The starting design is an antibody Fv directed at pertussis toxin subunit 5 of Bordetella pertussis. All structures and binding effects described here are computed, not measured in a laboratory.

Target sequence: GLPTHLYKNFTVQELALKLKGKNQEFCLTAFMSGRSLVRACLSDAGHEHDTWFDTMLGFAISAYALKSRIALTVEDSPYPGTPGDLLELQICPLNGYCE

Starting design: VH: QVQLVQSGAEVKKPGASVKVSCKASGYSFLPYKINWMRQAPGQGLEWMGWILLFDGTTKYADKFQGRVTFTLDTSISTAYMELSRLRSDDTAVYYCARSSRRIRGLFDYWGQGTLVTVSS VL: DVVMTQSPLSLPVTLGQPASISCRSSQSLLYDDGNTYLHWYLQKPGQSPQLLIYKASNRFSGVPDRFSGSGSGTDFTLKISRVEAEDVGVYYCMQGYQYPYTFGQGTKLEIK

The two are predicted to dock like this:
């Protein structure tokens, strides 16, 4: 596998859900002042639609809507020109920070 | 870095069962399906099915339905394949492999293989 | 089940020369998303399979550019422009189109 990276106390700047055939993919762009943007995606194209996809999309939507700080774990992509895989997403405490 | 490390070789008698483990290290394991394949001596590869580690959902190839069971222990990031009522033609190297989430039917990382020998 | 048929099954090649492996599926591997789910793996002696080519023509990370895949529908080809010693092993095509996922019989590439 490729390296994983943990990004704490970012916010979701953009969230996009894309459909191609029966496949779904959502991507998020995470922002923190003074840091480069982080882009990560989760696809169900290789897994067919599953509960992991639904659960993570729900978390991402909630984080975006609440304007919450998040922590996210991203695995670098072995597929050239693509964003990394979103492995984990935490919504930080309301009005607080992830430790 | 992803590594899938399988349990060691096994020798079994016909009628017995075997349980092969596949431990993932170096990353979160839950987002991925773990597939099982086997390769009989001098033959090609045969897909047996998968387990999704997040919720334990399984898919079994029809040929193995009723004889194979996939299980997991998320606390140690380990998937298991148990094959029952073994026959001599079950002698094979058994592989676990991670499914890509992005590309249908693609196994991007494989374990090292586990030889299971079934002999009288 | 989708039957995957490879040819040749044995392929002796002189170092530095090109090699070509054919794979045919019993039905089209073109999916409703516009992609063709045909993958190529290499199993080097004593090792587990490793991914070379995905979706007929795309090289996986770290795969040298001397490897290329082509084809569509039911007929596919893996080419090695200049065979090197490290390329020895058994090459498998595999369809990821539908369950059960199935592999070709394998093509054993050897240096002669």
């Amino acid at each position: 596998g490729l390296p994983t990276h943990l990004y704490k106390n970012f916010t979701v700047q953009e969230l996009a859900l894309k459909l191609k055939g029966k496949n779904q993919e959502f991507c998020l762009t995470a922002f923190m002042s003074g840091r480069s943007l982080v882009r990560a995606c989760l696809s169900d194209a290789g897994h067919e639609h599953d509960t992991w996809f639904d659960t993570m999309l729900g978390f991402a939507i909630s984080a975006y809507a609440l304007k919450s700080r998040i922590a996210l774990t991203v695995e670098d992509s072995p597929y050239p020109g693509t964003p990394g895989d979103l492995l984990e997403l935490q919504i930080c405490p309301l009005n607080g920070y992830c430790e | 870095q992803v590594q899938l490390v399988q349990s060691g070789a096994e020798v079994k008698k016909p009628g017995a069962s075997v349980k092969v483990s596949c431990k993932a290290s170096g990353y979160s394991f839950l987002p991925y399906k773990i597939n099982w394949m086997r390769q009989a001596p001098g033959q090609g590869l045969e897909w047996m099915g998968w387990i999704l580690l997040f919720d334990g959902t399984t898919k079994y190839a029809d040929k193995f339905q009723g004889r194979v069971t996939f299980t997991l222990d998320t606390s140690i990031s380990t998937a298991y394949m148990e094959l029952s009522r073994l026959r001599s033609d079950d002698t094979a190297v058994y592989y676990c492999a991670r499914s890509s989430r992005r590309i249908r039917g693609l196994f991007d990382y494989w374990g090292q293989g586990t030889l299971v020998t079934v002999s009288s | 089940d989708v039957v995957m048929t490879q040819s040749p099954l044995s392929l002796p090649v002189t170092l530095g020369q090109p090699a070509s492996i054919s794979c045919r599926s019993s039905q089209s591997l073109l999916y409703d998303d516009g992609n063709t789910y045909l993958h190529w793996y290499l199993q080097k002696p004593g090792q587990s399979p490793q991914l070379l080519i995905y979706k007929a023509s795309n090289r996986f990370s770290g795969v040298p550019d001397r490897f290329s895949g082509s084809g569509s529908g039911t007929d596919f080809t893996l080419k090695i422009s200049r065979v090197e010693a490290e390329d020895v092993g058994v090459y498998y095509c595999m369809q990821g189109y539908q369950y059960p996922y199935t592999f070709g019989q394998g093509t054993k590439l050897e240096i002669k």

Numbering runs sequentially along each chain, without an antibody scheme. Heavy-chain R101 and R102 form salt bridges with target D50 and D85, respectively. Both antibody chains gather around target Y79, while heavy-chain P31 and F54 rest against target W52. Each trial modifies the best design so far, called the parent.

## Trial 1

The heavy-chain edits are K to Q at position 33, F to Y at 54 and D to N at 55. In the parent, K33 hydrogen-bonds to target H47, F54 touches target T51, W52 and T55, and D55 hydrogen-bonds to target T51.

The combination is predicted to be neutral, and the parent stays. Heavy-chain Q33 reaches the backbone of target E48, and heavy-chain Y54 takes over the bond to target T51, so gains may offset losses.

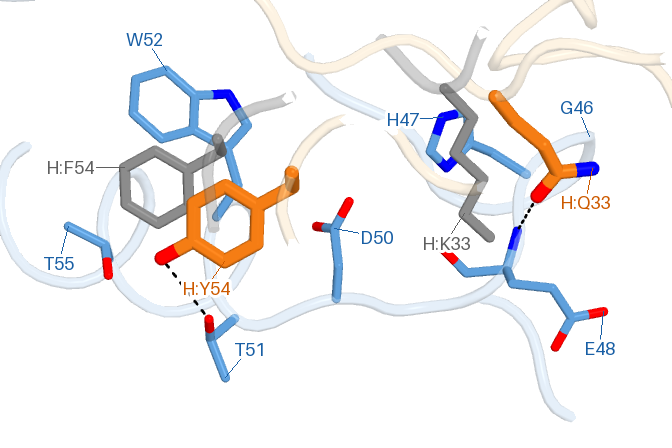
Heavy-chain F to Y at position 54 and K to Q at 33 near target H47, T51 and W52, with old side chains gray, new ones orange and target residues blue. These views use one predicted model apiece and draw its polar contacts as dashes; the discussion ignores those that don't recur across predictions.

## Trial 2

The heavy chain changes from L to A at position 52, F to Y at 54 and S to Q at 99. The old residues respectively touch target D50, cover the target W52 patch and graze target H47.

These edits are predicted to stabilize the complex and are carried forward. Heavy-chain Q99 packs against target H47, heavy-chain Y54 meets target D50 and the H49 backbone, and heavy-chain A52 makes no lasting contact. Fuller packing at position 99 may help, although no edit is isolated.

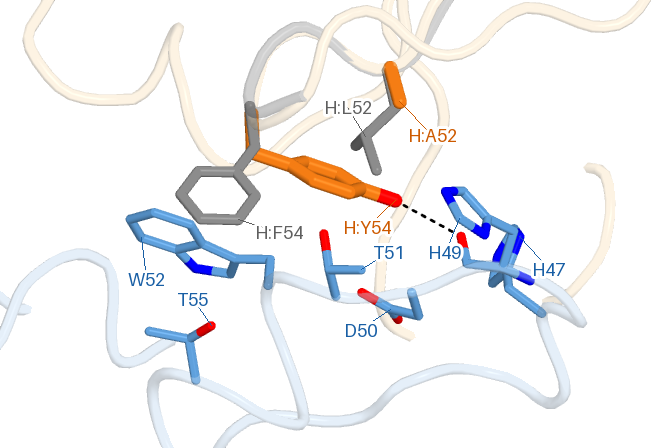
Heavy-chain F to Y at position 54 and L to A at 52 near target H49, D50 and W52.

## Trial 3

Heavy-chain Q to S at position 99 and R to P at 101 accompany light-chain N to I at 58, a site without stable contact. Heavy-chain Q99 touches target H47, while heavy-chain R101 engages target L42, S43 and D50.

The prediction is strongly deleterious, and the edits are dropped. No reliable binding arrangement emerges. Proline cannot form a salt bridge and restricts the backbone, a plausible cause that remains entangled with the other edits.

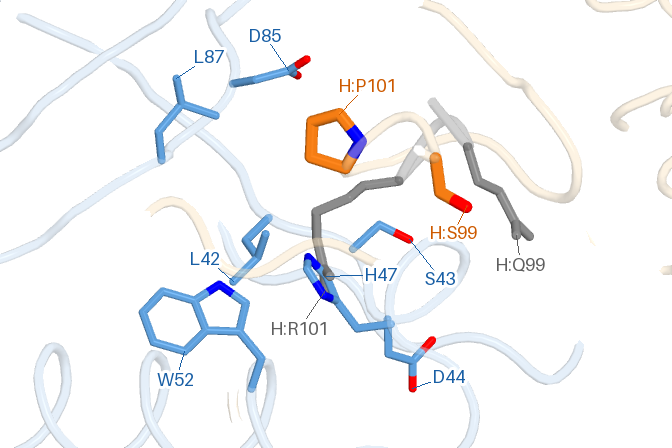
Heavy-chain R to P at position 101 and Q to S at 99, with target L42, S43 and H47.

## Trial 4

Heavy-chain Q to E at position 99 alters a neighbor of target H47. Light-chain Y to V at 97 replaces a residue with no persistent target contact.

The pair is predicted to destabilize the complex greatly and is discarded. Heavy-chain E99 only brushes target H47, and hydrogen bonds to the target backbone at G1, G46 and H49 disappear. Negative charge may be unwelcome near target E48 and D50, though the light-chain edit could also contribute.

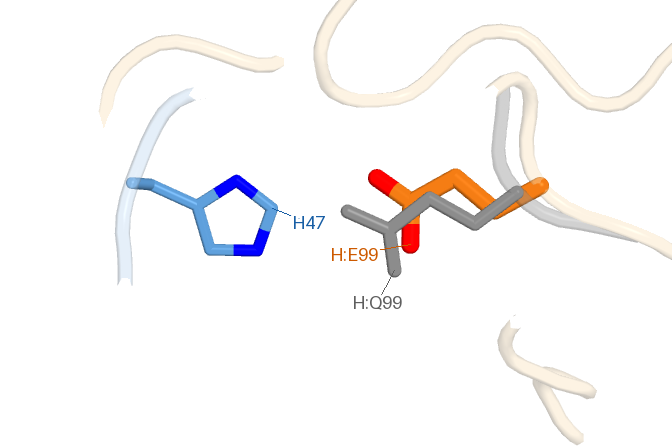
Heavy-chain Q to E at position 99 beside target H47.

## Trial 5

This trial pairs heavy-chain T to Y at position 57 with light-chain D to Q at 33. The threonine touches target H49; the aspartate touches target K20 and hydrogen-bonds to target N23.

A deleterious effect is predicted, so the parent stands. Both packing contacts survive, but the bond to target N23 is lost and heavy-chain Y54 shifts away from target D50. The larger side chains may fit less well.

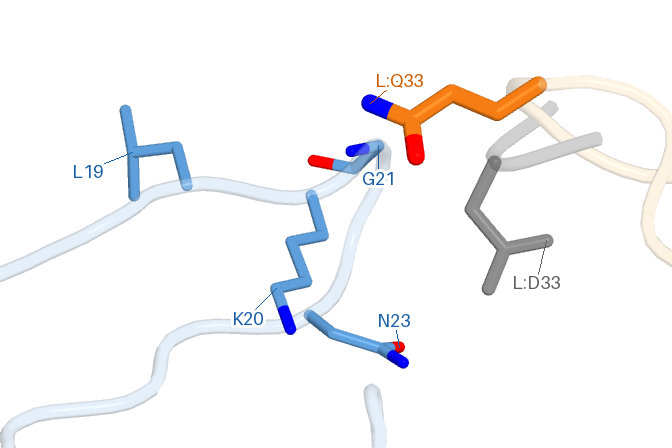
Light-chain D to Q at position 33 near target K20 and N23.

## Trial 6

The edits are heavy-chain K to Y at position 33 and Q to H at 99, plus light-chain Y to L at 31. The old lysine skims target H47 and H49, the glutamine contacts target H47, and the tyrosine leans on target K22.

Together they are predicted to destabilize the complex and are not kept. Both new heavy-chain rings engage target H47, but contact with target K22 disappears, as do bonds to target G1 and H49. These losses may outweigh the gains.

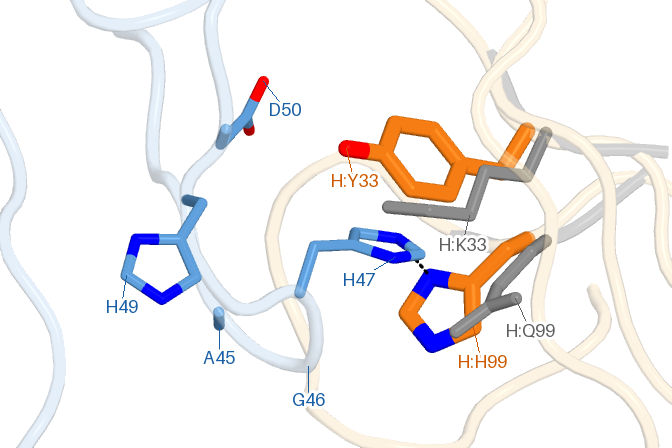
Heavy-chain Q to H at position 99 and K to Y at 33 near target H47 and H49.

## Trial 7

The sole edit is heavy-chain S to T at position 28, where serine hydrogen-bonds to target E75 and touches target L87.

It is predicted to be neutral, leaving the parent unchanged. Threonine keeps the packing but loses the hydrogen bond, suggesting that this bond is dispensable.

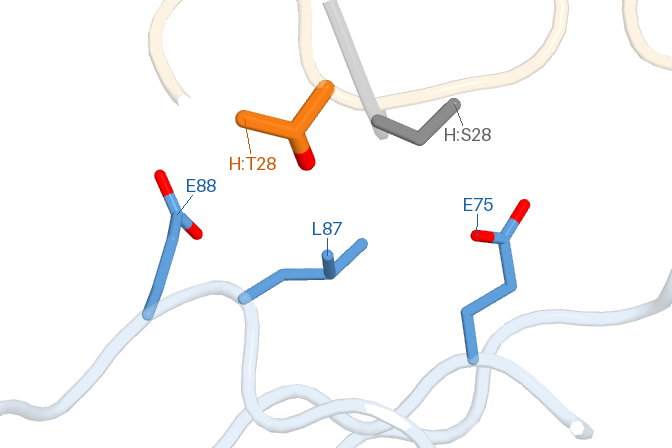
Heavy-chain S to T at position 28 near target E75, L87 and E88.

## Trial 8

Heavy-chain S to T at position 28 returns, with heavy-chain Y to F at 54 and light-chain F to I at 60. The old residues contact target E75 and L87, target H49, D50 and W52, and target P78 and Y79, respectively.

The set is predicted to be slightly beneficial and becomes the parent. Heavy-chain T28 makes only glancing contact, heavy-chain F54 lies against target T51 and W52, and light-chain I60 keeps both partners. Hydrogen bonds regained by heavy-chain Y32 and K33 may contribute, but this trial cannot assign credit.

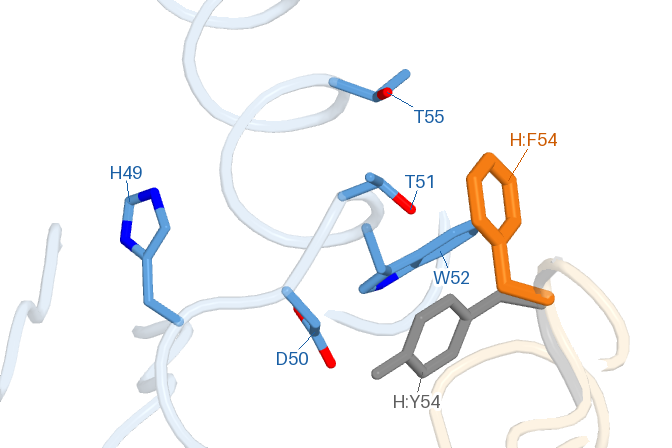
Heavy-chain Y to F at position 54 near target H49, T51 and W52.

## Trial 9

Heavy-chain T to F at position 28 and R to L at 101 join light-chain I to F at 60. The threonine lies loosely by target L87, the arginine bonds with target S43, H47 and D50, and the isoleucine touches target P78 and Y79.

Severe destabilization is predicted, and the parent is retained. The antibody cannot be placed with confidence. Leucine, like proline, lacks arginine's charge and side-chain hydrogen bonds, which again implicates position 101 without isolating it.

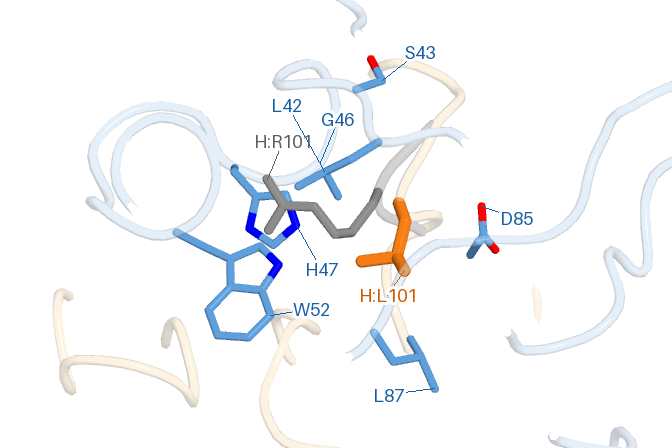
Heavy-chain R to L at position 101, with target L42, S43 and H47.

## Trial 10

The heavy-chain edits are P to R at position 31 and R to Y at 102. The proline sits against target W52 and L87, and the old arginine bonds with target T82 through D85.

This pair is predicted to be highly deleterious and is rejected. The modelled placement is too uncertain to define contacts. Removing a salt bridge or bringing charge to a hydrophobic patch could each be responsible.

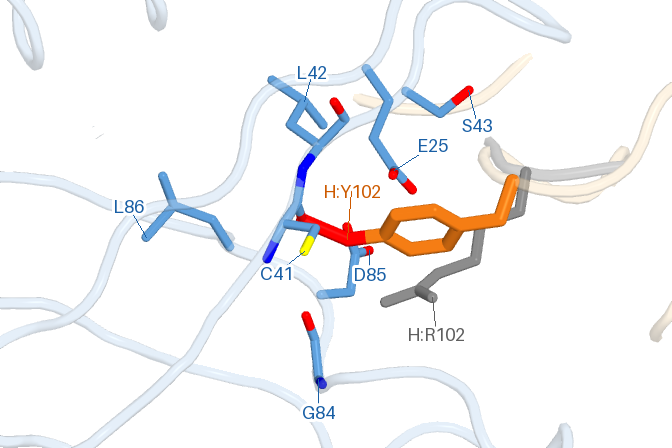
Heavy-chain R to Y at position 102, with target S43, G84 and D85.

## Trial 11

Heavy-chain D to L at position 108 replaces a hydrogen-bond partner of target Y79.

The edit is predicted to stabilize the complex and enters the parent. Leucine settles against target P78. A nonpolar side chain probably suits this proline and tyrosine surface better than a carboxylate, which is costly to remove from water.

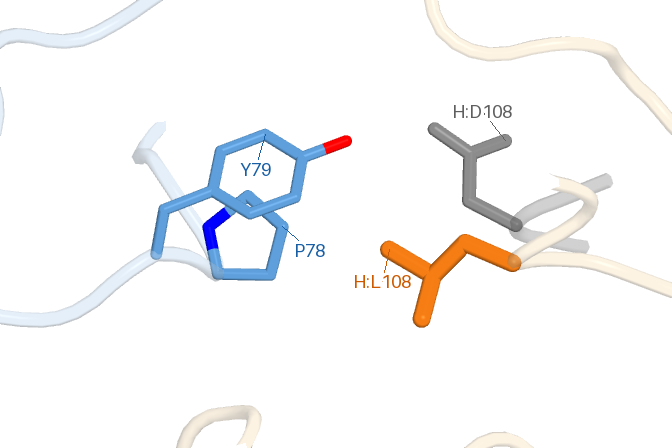
Heavy-chain D to L at position 108 beside target P78 and Y79.

## Trial 12

Heavy-chain K to Q at position 33 now appears alone. The lysine packs against target H47 and hydrogen-bonds to its backbone.

The edit is predicted to be strongly deleterious and is not adopted. Glutamine still contacts target H47, but the backbone bonding goes, and heavy-chain Y32 loses its bond to target D85. The same edit belongs to a neutral set in trial 1, so its cost appears to depend on the surrounding residues. The contacts do not fully explain its size.

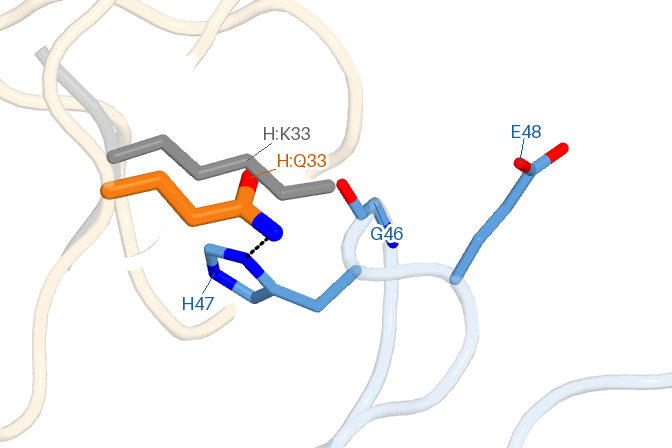
Heavy-chain K to Q at position 33 near target G46, H47 and E48.

## Trial 13

Light-chain I to F at position 60 restores the starting residue where isoleucine touches target P78 and Y79.

The reversal is predicted to destabilize the complex, so isoleucine stays. Phenylalanine touches only target P78, which heavy-chain L108 no longer reaches. The ring may crowd a patch that aliphatic side chains share more easily.

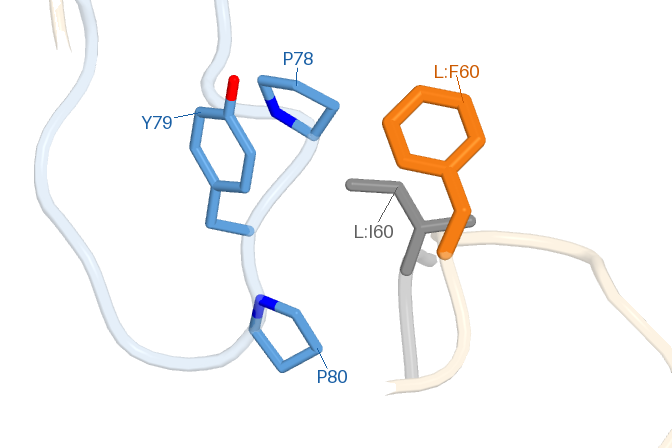
Light-chain I to F at position 60 near target P78, Y79 and P80.

## Trial 14

The heavy chain changes from F to T at position 54 and Y to Q at 109. The phenylalanine contacts target T51 and W52, and the tyrosine contacts target G1.

A slight stabilization is predicted, and both edits are kept. Heavy-chain T54 still meets target W52, while heavy-chain Q109 scarcely reaches the target. The benefit may be indirect, since heavy-chain Y32 regains a bond to target E75 and heavy-chain L108 moves onto target Y79.

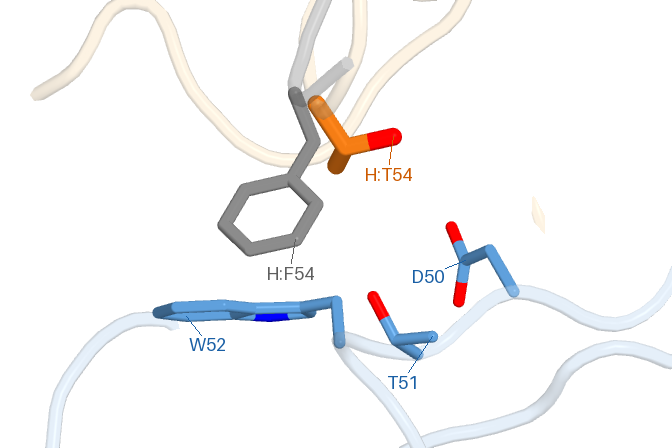
Heavy-chain F to T at position 54 near target D50, T51 and W52.

## The resulting design

Trial 14 gives the best design, predicted to form a far more stable complex than the start, with a confidently modelled interface. It carries the new residues T28, A52, T54, Q99, L108 and Q109 in the heavy chain and I60 in the light chain.

Final design: VH: QVQLVQSGAEVKKPGASVKVSCKASGYTFLPYKINWMRQAPGQGLEWMGWIALTDGTTKYADKFQGRVTFTLDTSISTAYMELSRLRSDDTAVYYCARQSRRIRGLFLQWGQGTLVTVSS VL: DVVMTQSPLSLPVTLGQPASISCRSSQSLLYDDGNTYLHWYLQKPGQSPQLLIYKASNRISGVPDRFSGSGSGTDFTLKISRVEAEDVGVYYCMQGYQYPYTFGQGTKLEIK

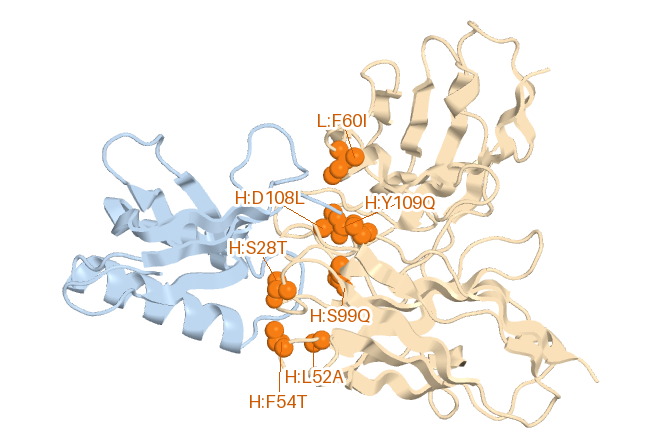
The final complex, with the target pale blue, the binder pale orange and side chains that differ from the start as orange spheres.

The predictions favor a positively charged core on this acidic site: heavy-chain K33, R98, R101 and R102 pair with target E48, E75, D50 and D85, respectively, and the last two arginines also bond to the target backbone. Around target P78 and Y79, they favor aliphatic side chains at heavy-chain 108 and light-chain 60, each supported by a single-edit trial. Heavy-chain P31 and position 54 cover target W52, and the latter need not be aromatic.

The predictions disfavor glutamine at heavy-chain 33 in the later parent, aspartate at heavy-chain 108 and phenylalanine at light-chain 60. On evidence from combined edits only, they also argue against replacing heavy-chain P31, R101 or R102, or placing an acid at heavy-chain 99.